Designing a nanobody against a YCII-related domain-containing protein

Target, a YCII-related domain-containing protein from the Terrabacteria group: MKYLLIMHMNPTVWESLTEEERNAIMSGHGPFMDAIRESGEFIGTTALADPSNSAVVRVRDGAPVVTDGPYLEAKEYLGGYYLVDVESRERALELAAMIPDAKVDGLGIEVRPVMFSAGTEM

Starting nanobody: EVQLVESGGGLVQPGRSLTLSCAASGFTFSNNAMGWYRQAPGKQRELVAAIFLDFTDYADSVKGRFTISRDNAKNSIYLQMNSLRPEDTALYYCAALGFFFIRVDYWGQGTQVTVSS

The predicted pose of the binder on its target:
Amino acid sequence: MKYLLIMHMNPTVWESLTEEERNAIMSGHGPFMDAIRESGEFIGTTALADPSNSAVVRVRDGAPVVTDGPYLEAKEYLGGYYLVDVESRERALELAAMIPDAKVDGLGIEVRPVMFSAGTEM
Amino acid sequence: EVQLVESGGGLVQPGRSLTLSCAASGFTFSNNAMGWYRQAPGKQRELVAAIFLDFTDYADSVKGRFTISRDNAKNSIYLQMNSLRPEDTALYYCAALGFFFIRVDYWGQGTQVTVSS
Repeated sequence: MKYLLIMHMNPTVWESLTEEERNAIMSGHGPFMDAIRESGEFIGTTALADPSNSAVVRVRDGAPVVTDGPYLEAKEYLGGYYLVDVESRERALELAAMIPDAKVDGLGIEVRPVMFSAGTEM
Repeated sequence: EVQLVESGGGLVQPGRSLTLSCAASGFTFSNNAMGWYRQAPGKQRELVAAIFLDFTDYADSVKGRFTISRDNAKNSIYLQMNSLRPEDTALYYCAALGFFFIRVDYWGQGTQVTVSS
């Protein structure tokens, strides 16, 4: 069963952390990835650029309209995700709890089941 | 304190090679994502290459010509630049990537690469 483990960024929380706390979060993703690669549960991961690099495209009267910035103005935003293949929903929740972001007050991991996927993810 | 120190820039002729180095201190190097960025005159700073564990990613304009690597024992990353072109002329920055690679938390001072006849 495939799940997305979604990291949401809260810039206020991130900026309030000490340098040591940020380093602990950054360095915790390596061991997590090594564990799920060794268990065979890892499919892939993607990190997204800051939302200031986003644009929104809409089509009006048959023509594209592009506006700079993110789709939603929110204090939390999509930072990235892990795609995993696990034996149960309970296992997906266990993996999410191992991600260093989950251990930080004000941050968290959204666990979302995958309904359909296609392509050559690498 | 986190410190990133680049070296290896210089003036080279088109088609030649150059190796950039970045020495890092003040954090657990082996588990962190690192990258090379560049800024040409009048352009925005752009990602050139990134490395995390054994994973690498490259800008389309440098794929097949540039190679990022790391040496955890020396707390260093490298950028091997082959088949250099005049459009590779830029100030090259080492970077430590922050929260899940979304942002650059730490920058080096930059090292200049100039590709010219």

The target site combines nonpolar and aromatic side chains, including Met7, Met9, Trp14, Met26, Met33 and Tyr82, with polar and charged ones such as Arg22, His29, Asp34, Arg37, Asp50 and Asp101. All structures and effects of sequence changes here are computed, not measured. Numbering is sequential along each chain, without an antibody scheme. Replacements are always in the binder, and the residues they touch are the target's. Each design is made from and compared with the incumbent, the best so far.

Does binding rise after Phe101→Tyr and Ile102→Gly in CDR3? The starting nanobody has no reliable pose, so the old contacts are unknown.

Prediction: Yes, modelled binding rises, and this becomes the incumbent. Tyr101 rests against Met9, Trp14, Ile25 and Met26 and hydrogen-bonds to target His29 and Asp101, while Gly102 bonds backbone to backbone with Asp50. A ring with a polar tip plausibly suits this mixed surface, though either replacement could be responsible.

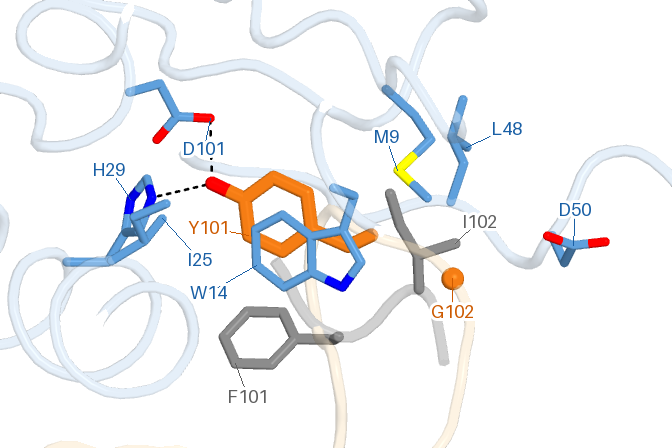
Phe101→Tyr and Ile102→Gly near target Trp14, His29, Asp50 and Asp101, with the old binder laid onto the new pose, old side chains gray, new ones orange and target residues blue. In every panel, a dashed line is a polar contact in that particular model; the text follows the consensus of the predictions, so the two can differ.

Should I prioritize Asn31→Asp with Arg103→Leu? Asn31 in CDR1 touches Ser27 and Pro31, while Arg103 in CDR3 grazes Trp14 and Glu15.

Prediction: No particular reason; expected binding is about unchanged, and the incumbent stays. Asp31 keeps only Ser27, Leu103 brushes Trp14 and Asp50, and binder Tyr106 loses its hydrogen bond to Asn23. Neither new side chain appears to add much.

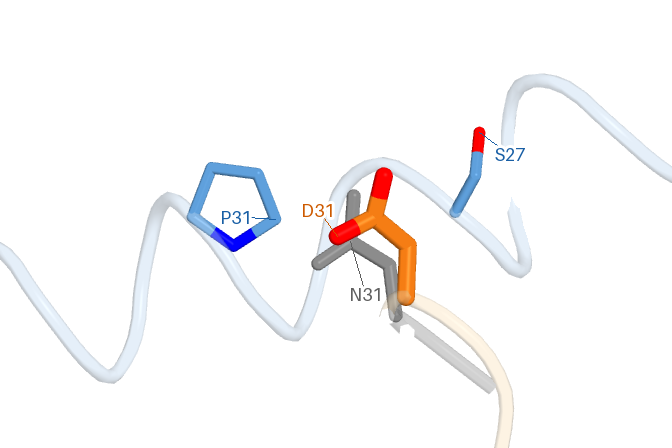
Asn31→Asp beside target Ser27 and Pro31.

Does Arg103→Asn alone hurt or help, given the arginine's faint contact with Trp14 and Glu15?

Prediction: It helps predicted binding and is carried forward. Asn103 settles against Asp50, although binder Tyr106 again loses its bond to Asn23. A short polar side chain may fit this target loop better than arginine or leucine.

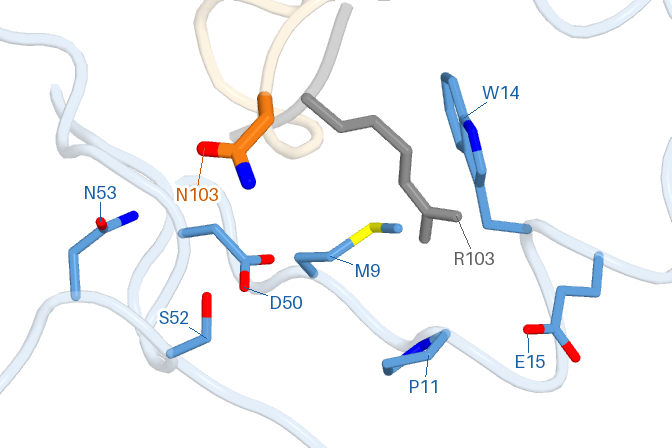
Arg103→Asn with target Trp14, Glu15 and Asp50.

Does binding rise after Leu53→Ile and Tyr101→Ser? Leu53 in CDR2 lies against Gly30 and Met33, while Tyr101 has its nonpolar contacts and its bonds to target His29 and Asp101.

Prediction: No, computed binding falls, and the incumbent stays. Ile53 keeps the same partners, but Ser101 offers only a backbone hydrogen bond to Tyr77. Losing the tyrosine is the likelier cause.

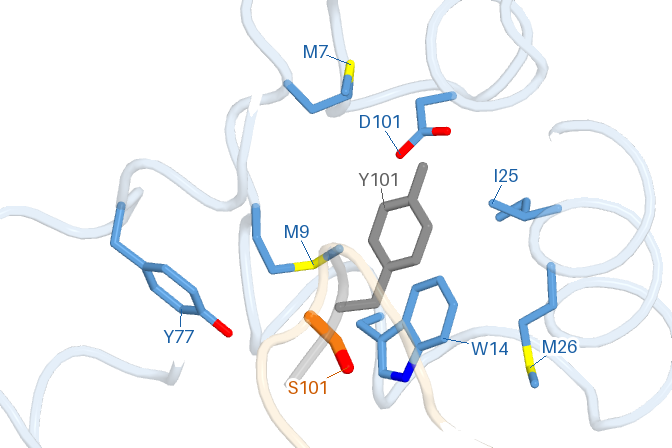
Tyr101→Ser among target Met9, Trp14, Tyr77 and Asp101.

Should I prioritize Asn32→Phe in CDR1, where the asparagine only skims Met26 and Ser27?

Prediction: No particular reason; modelled binding is about level, so it is not kept. Phe32 lies against Asn23 and Met26, but the added contact brings no evident benefit here.

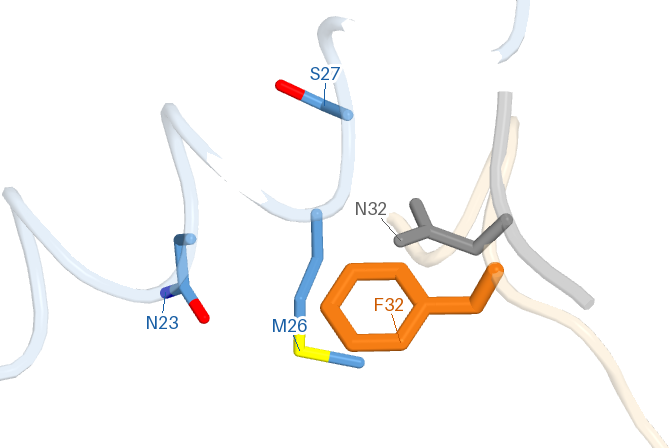
Asn32→Phe beside target Asn23, Met26 and Ser27.

Do Phe55→Leu and Asp105→Glu hurt or help? Phe55 in CDR2 touches Met33, Arg37 and Phe42, and Asp105 in CDR3 touches Met26.

Prediction: They help expected binding, and both are kept. Leu55 retains Met33, while Glu105 retains Met26 and adds a salt bridge to Arg22. Binder Tyr106 regains its bond to Asn23, though Asn103 loses its packing on Asp50. Glutamate's longer reach may matter, but the pair shares the credit.

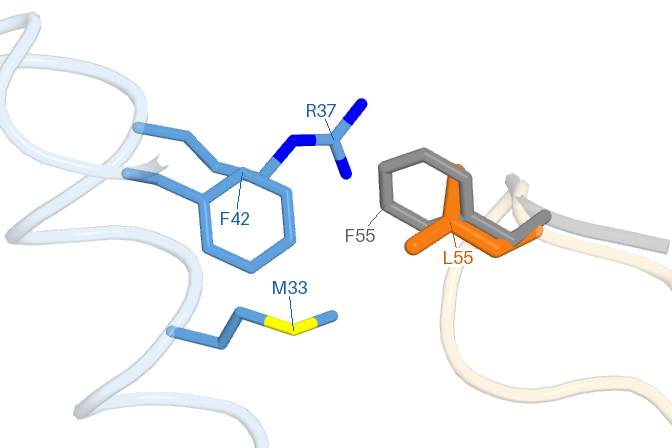
Phe55→Leu near target Met33, Arg37 and Phe42.

Does binding rise after Asn31→Gly with Asn32→Phe? Asn31 touches Ser27 and Pro31, and Asn32 now hydrogen-bonds to the Ser27 backbone.

Prediction: Yes, predicted binding rises, giving a new incumbent. Gly31 makes only glancing contacts, Phe32 meets Asn23 and Met26, and binder Thr28 reaches Ser27. Since Phe32 alone is neutral in an earlier incumbent, glycine may let CDR1 settle closer to the helix.

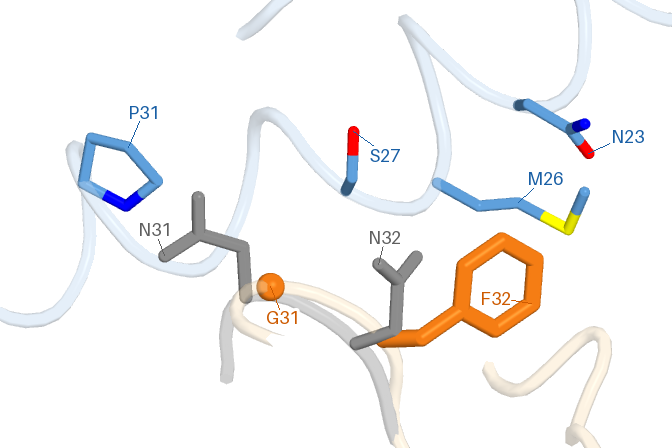
Asn31→Gly and Asn32→Phe with target Asn23, Met26, Ser27 and Pro31.

Should I prioritize Asp54→Glu, Phe100→Tyr and Tyr101→Met? Asp54 in CDR2 forms a salt bridge with Arg37. Phe100 in CDR3 sits among Met7, His29, Ala47, Gly79, Gly80 and Tyr82, and Tyr101 bonds to target His29 and Asp101.

Prediction: No, deprioritize them; computed binding falls sharply. Glu54 keeps the bridge but approaches the like-charged Asp34. Tyr100 adds a hydrogen bond to Thr45, while Met101 keeps Met9 and Trp14 but loses the bonds to His29 and Asp101. That loss and charge repulsion may both contribute.

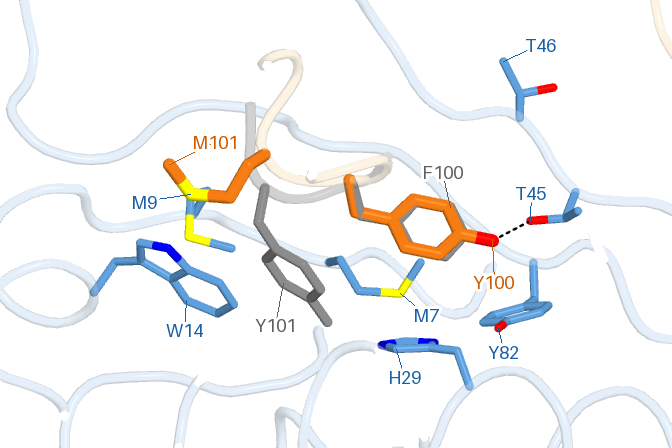
Phe100→Tyr and Tyr101→Met among target Met7, Trp14, His29 and Thr45.

Do Gly102→Asn and Glu105→Ala hurt or help? Gly102 lightly contacts Asp50 and Tyr77, while Glu105 pairs with Arg22 and touches Met26.

Prediction: Neither; modelled binding is similar, and the incumbent stays. Asn102 meets both partners more fully, and Ala105 keeps only Met26. Either the salt bridge is worth little or the new packing offsets its loss.

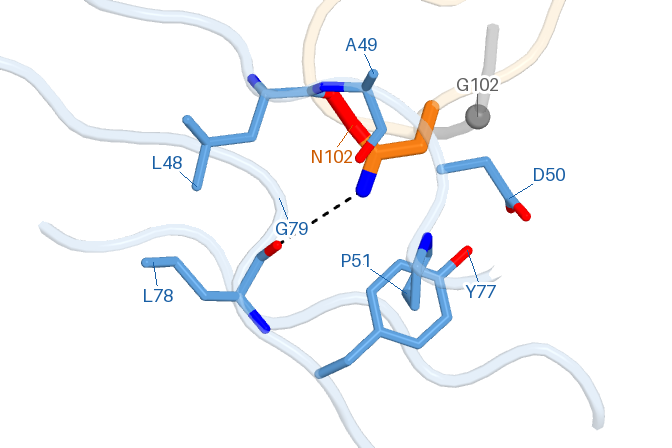
Gly102→Asn near target Asp50 and Tyr77.

Does binding rise after Leu53→Met and Phe99→Tyr? Leu53 touches Gly30 and Met33, and Phe99 in CDR3 touches Ala47.

Prediction: No, expected binding drops steeply, and neither is kept. Both new residues retain those partners, while binder Leu55 loses contact with Arg37 and Asn103 loses a bond to the Asp50 backbone. The contacts do not readily explain so large a fall.

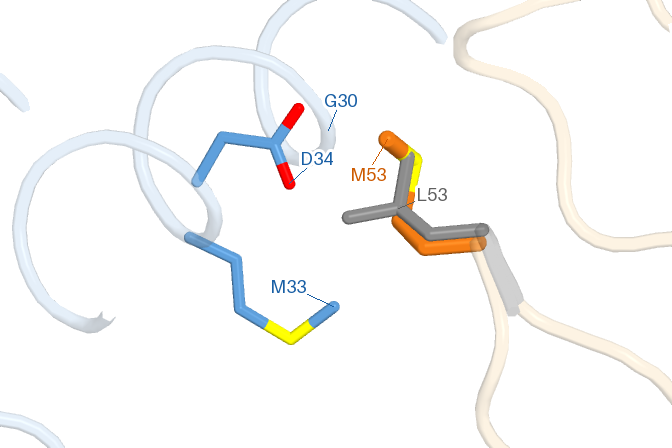
Leu53→Met beside target Gly30, Met33 and Asp34.

Should I prioritize Gly26→Tyr with Leu53→Lys? Binder Gly26 in CDR1 has no persistent partner, and Leu53 rests on Gly30 and Met33.

Prediction: No particular reason; predicted binding is about the same, and the incumbent stays. Tyr26 also finds no lasting contact. Lys53 keeps both partners and forms a salt bridge with Asp34, perhaps balancing contacts lost at binder Thr28, Leu55 and Asn103.

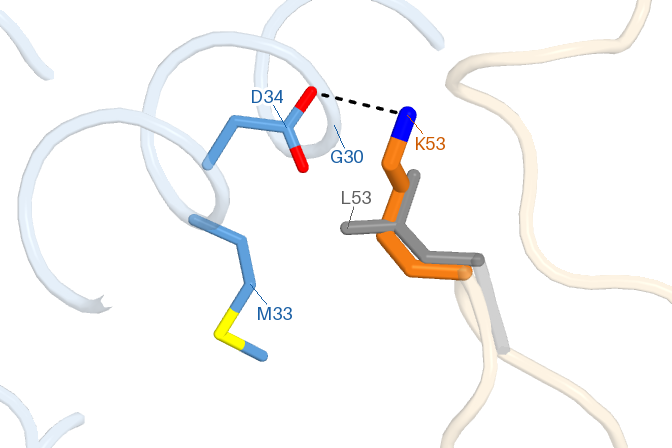
Leu53→Lys beside target Gly30, Met33 and Asp34.

Does Phe100→Ser hurt or help? The ring lies against His29 and strand residues including Met7, Ala47 and Tyr82.

Prediction: It hurts computed binding greatly and is not kept. Ser100 touches Met7 and hydrogen-bonds to His29, while binder Tyr101 loses Met26 and His29. In this incumbent, the neighbouring residues apparently cannot make up for the missing ring.

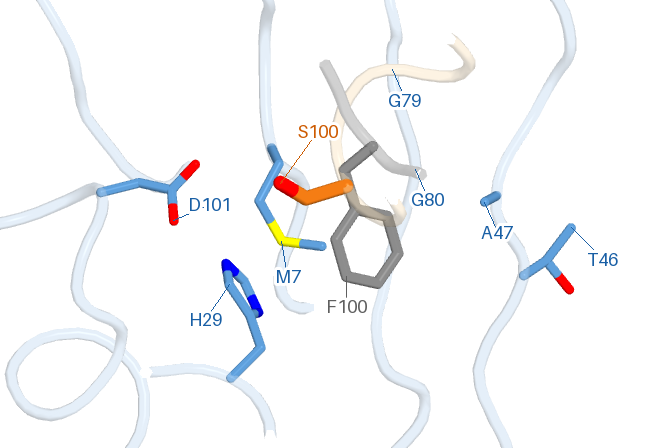
Phe100→Ser among target Met7, His29, Ala47 and Gly79.

Does binding rise after Leu53→Phe and Phe100→Lys? Leu53 touches Gly30 and Met33, and Phe100 covers the patch around Met7 and Tyr82.

Prediction: No, modelled binding falls far below the incumbent's. The pose shifts, Phe53 adds Ser27 and His29, and Lys100 leaves the patch to touch Trp14 and pair with Glu15. A charge probably suits that largely nonpolar patch poorly, though the bulkier Phe53 may contribute.

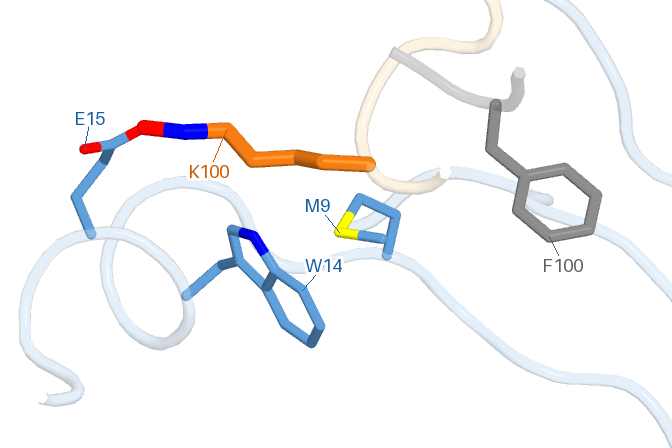
Phe100→Lys near target Met9, Trp14 and Glu15, with the old binder laid onto the new pose.

Should I prioritize Asp54→Lys, Phe100→Pro and Tyr101→Asp? Asp54 pairs with Arg37, and the two rings together cover Met7, Met9, Trp14 and His29.

Prediction: No, deprioritize them; expected binding is far weaker, and no dependable pose emerges. Plausible causes include lysine facing Arg37, the loss of both rings and a new negative charge near target Asp101.

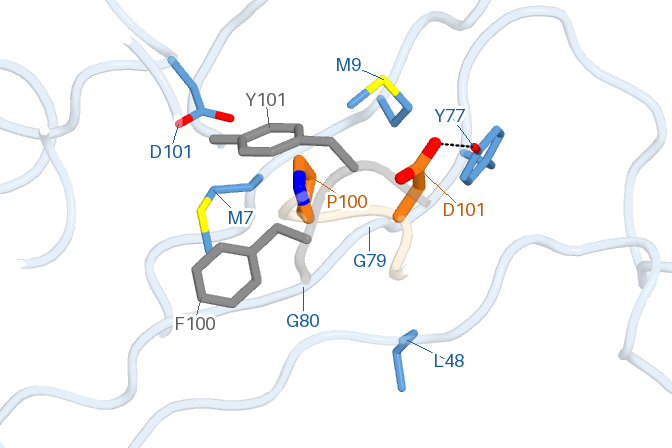
Phe100→Pro and Tyr101→Asp with target Met7, Met9, Tyr77 and Asp101.

Do Gly31→Ser, Asp54→Ser and Tyr101→Arg hurt or help? Gly31 skims Met26, Ser27 and Gly30, Asp54 pairs with Arg37, and Tyr101 bonds to target His29 and Asp101.

Prediction: They hurt predicted binding badly and are dropped. Ser31 touches Ser27, and Ser54 holds Arg37 with only a hydrogen bond. Arg101 keeps Met9 and Trp14 but not the tyrosine's bonds, and binder Thr28 and Phe32 lose contacts. The damage may be spread across all three loops.

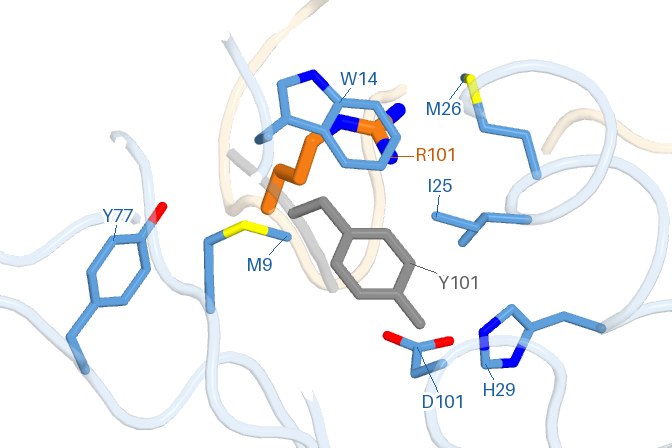
Tyr101→Arg among target Met9, Trp14, His29 and Asp101.

Does binding rise after Gly98→Leu, Asn103→Tyr and Tyr106→Asn in CDR3? Gly98 grazes Met26, Asn103 bonds to the Asp50 backbone, and Tyr106 bonds to Glu19 and Asn23.

Prediction: No, computed binding falls heavily, and the incumbent stays. Leu98 meets Met9, Trp14 and Met26, but Tyr103 touches Asp50 without the bond and Asn106 has no stable partner. The added packing seemingly cannot repay the lost hydrogen bonds.

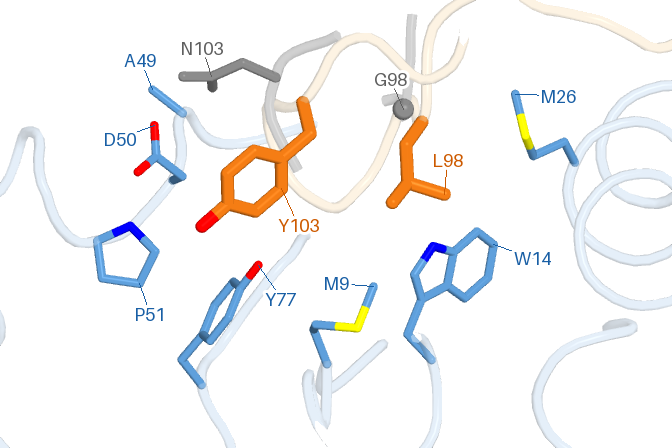
Gly98→Leu and Asn103→Tyr with target Met9, Trp14, Met26 and Asp50.

Should I prioritize Phe52→Leu, Leu53→Ser and Phe100→Ser? In CDR2, Phe52 touches His29 and shares Gly30 and Met33 with Leu53, while Phe100 covers the Met7 patch.

Prediction: Yes, prioritize them; modelled binding rises, and all are kept. Leu52 retains its partners, Ser53 hydrogen-bonds to Asp34, and Ser100 touches Met7 and bonds to target Asp101. Binder Tyr101 loses Ile25, Met26 and its bond to His29, but Phe99 now lies against Met7, His29, Thr45, Ala47 and Tyr82. Since Phe100→Ser alone fares badly, the CDR2 replacements may allow a rearrangement in which Phe99 takes over the ring's role.

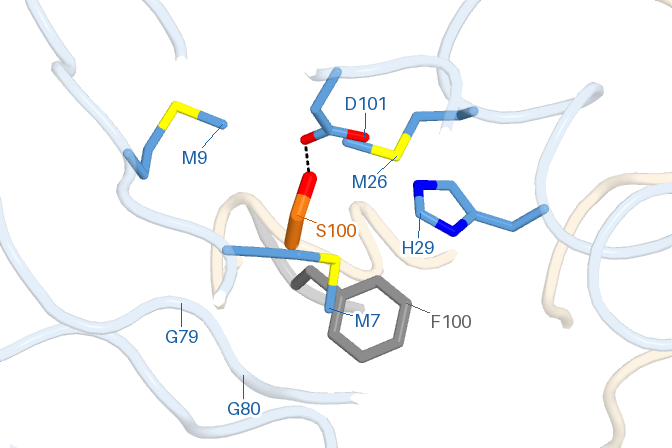
Phe100→Ser among target Met7, Met9, His29 and Asp101.

This last design is the best overall, with a confidently modelled interface and far better predicted binding than the start: EVQLVESGGGLVQPGRSLTLSCAASGFTFSGFAMGWYRQAPGKQRELVAAILSDLTDYADSVKGRFTISRDNAKNSIYLQMNSLRPEDTALYYCAALGFSYGNVEYWGQGTQVTVSS

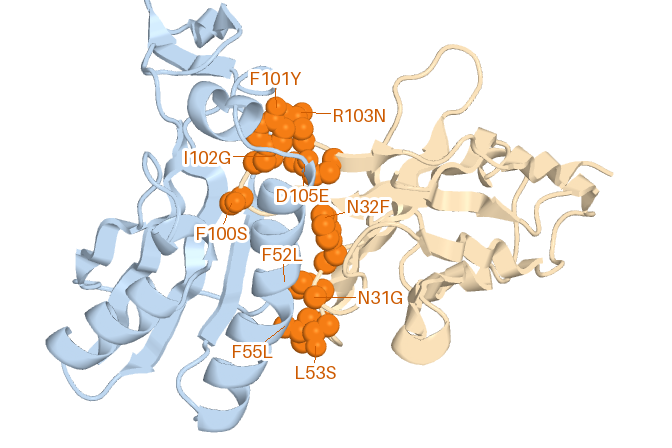
The final complex, with the target pale blue, the binder pale orange and side chains that differ from the start as orange spheres.

The predictions favor a binder whose CDR3 places an aromatic ring against target Met7, His29, Ala47 and Tyr82, supplied by Phe100 or, alongside Leu52, Ser53 and Ser100, by Phe99. They also favor Tyr101 against Met9 and Trp14. Every design replacing that tyrosine fares worse, although each carries other replacements too.

Around this core, the favored design has Gly102 and Asn103 bonding to Asp50, Tyr106 bonding to Glu19 and Asn23, and Asp54 facing Arg37. Glu105 pairs with Arg22, though that bridge may be dispensable. Gly31 with Phe32, and leucines at 52 and 55, cover the helical surface from Asn23 to Arg37.

The predictions argue against removing the ring at binder position 100 with nothing to take its place, and against combinations that put charge at 100 or 101 or strip the hydrogen bonds from 103 and 106. They also favor judging each replacement with its neighbours, since the same serine at 100 is costly alone yet belongs to the best design.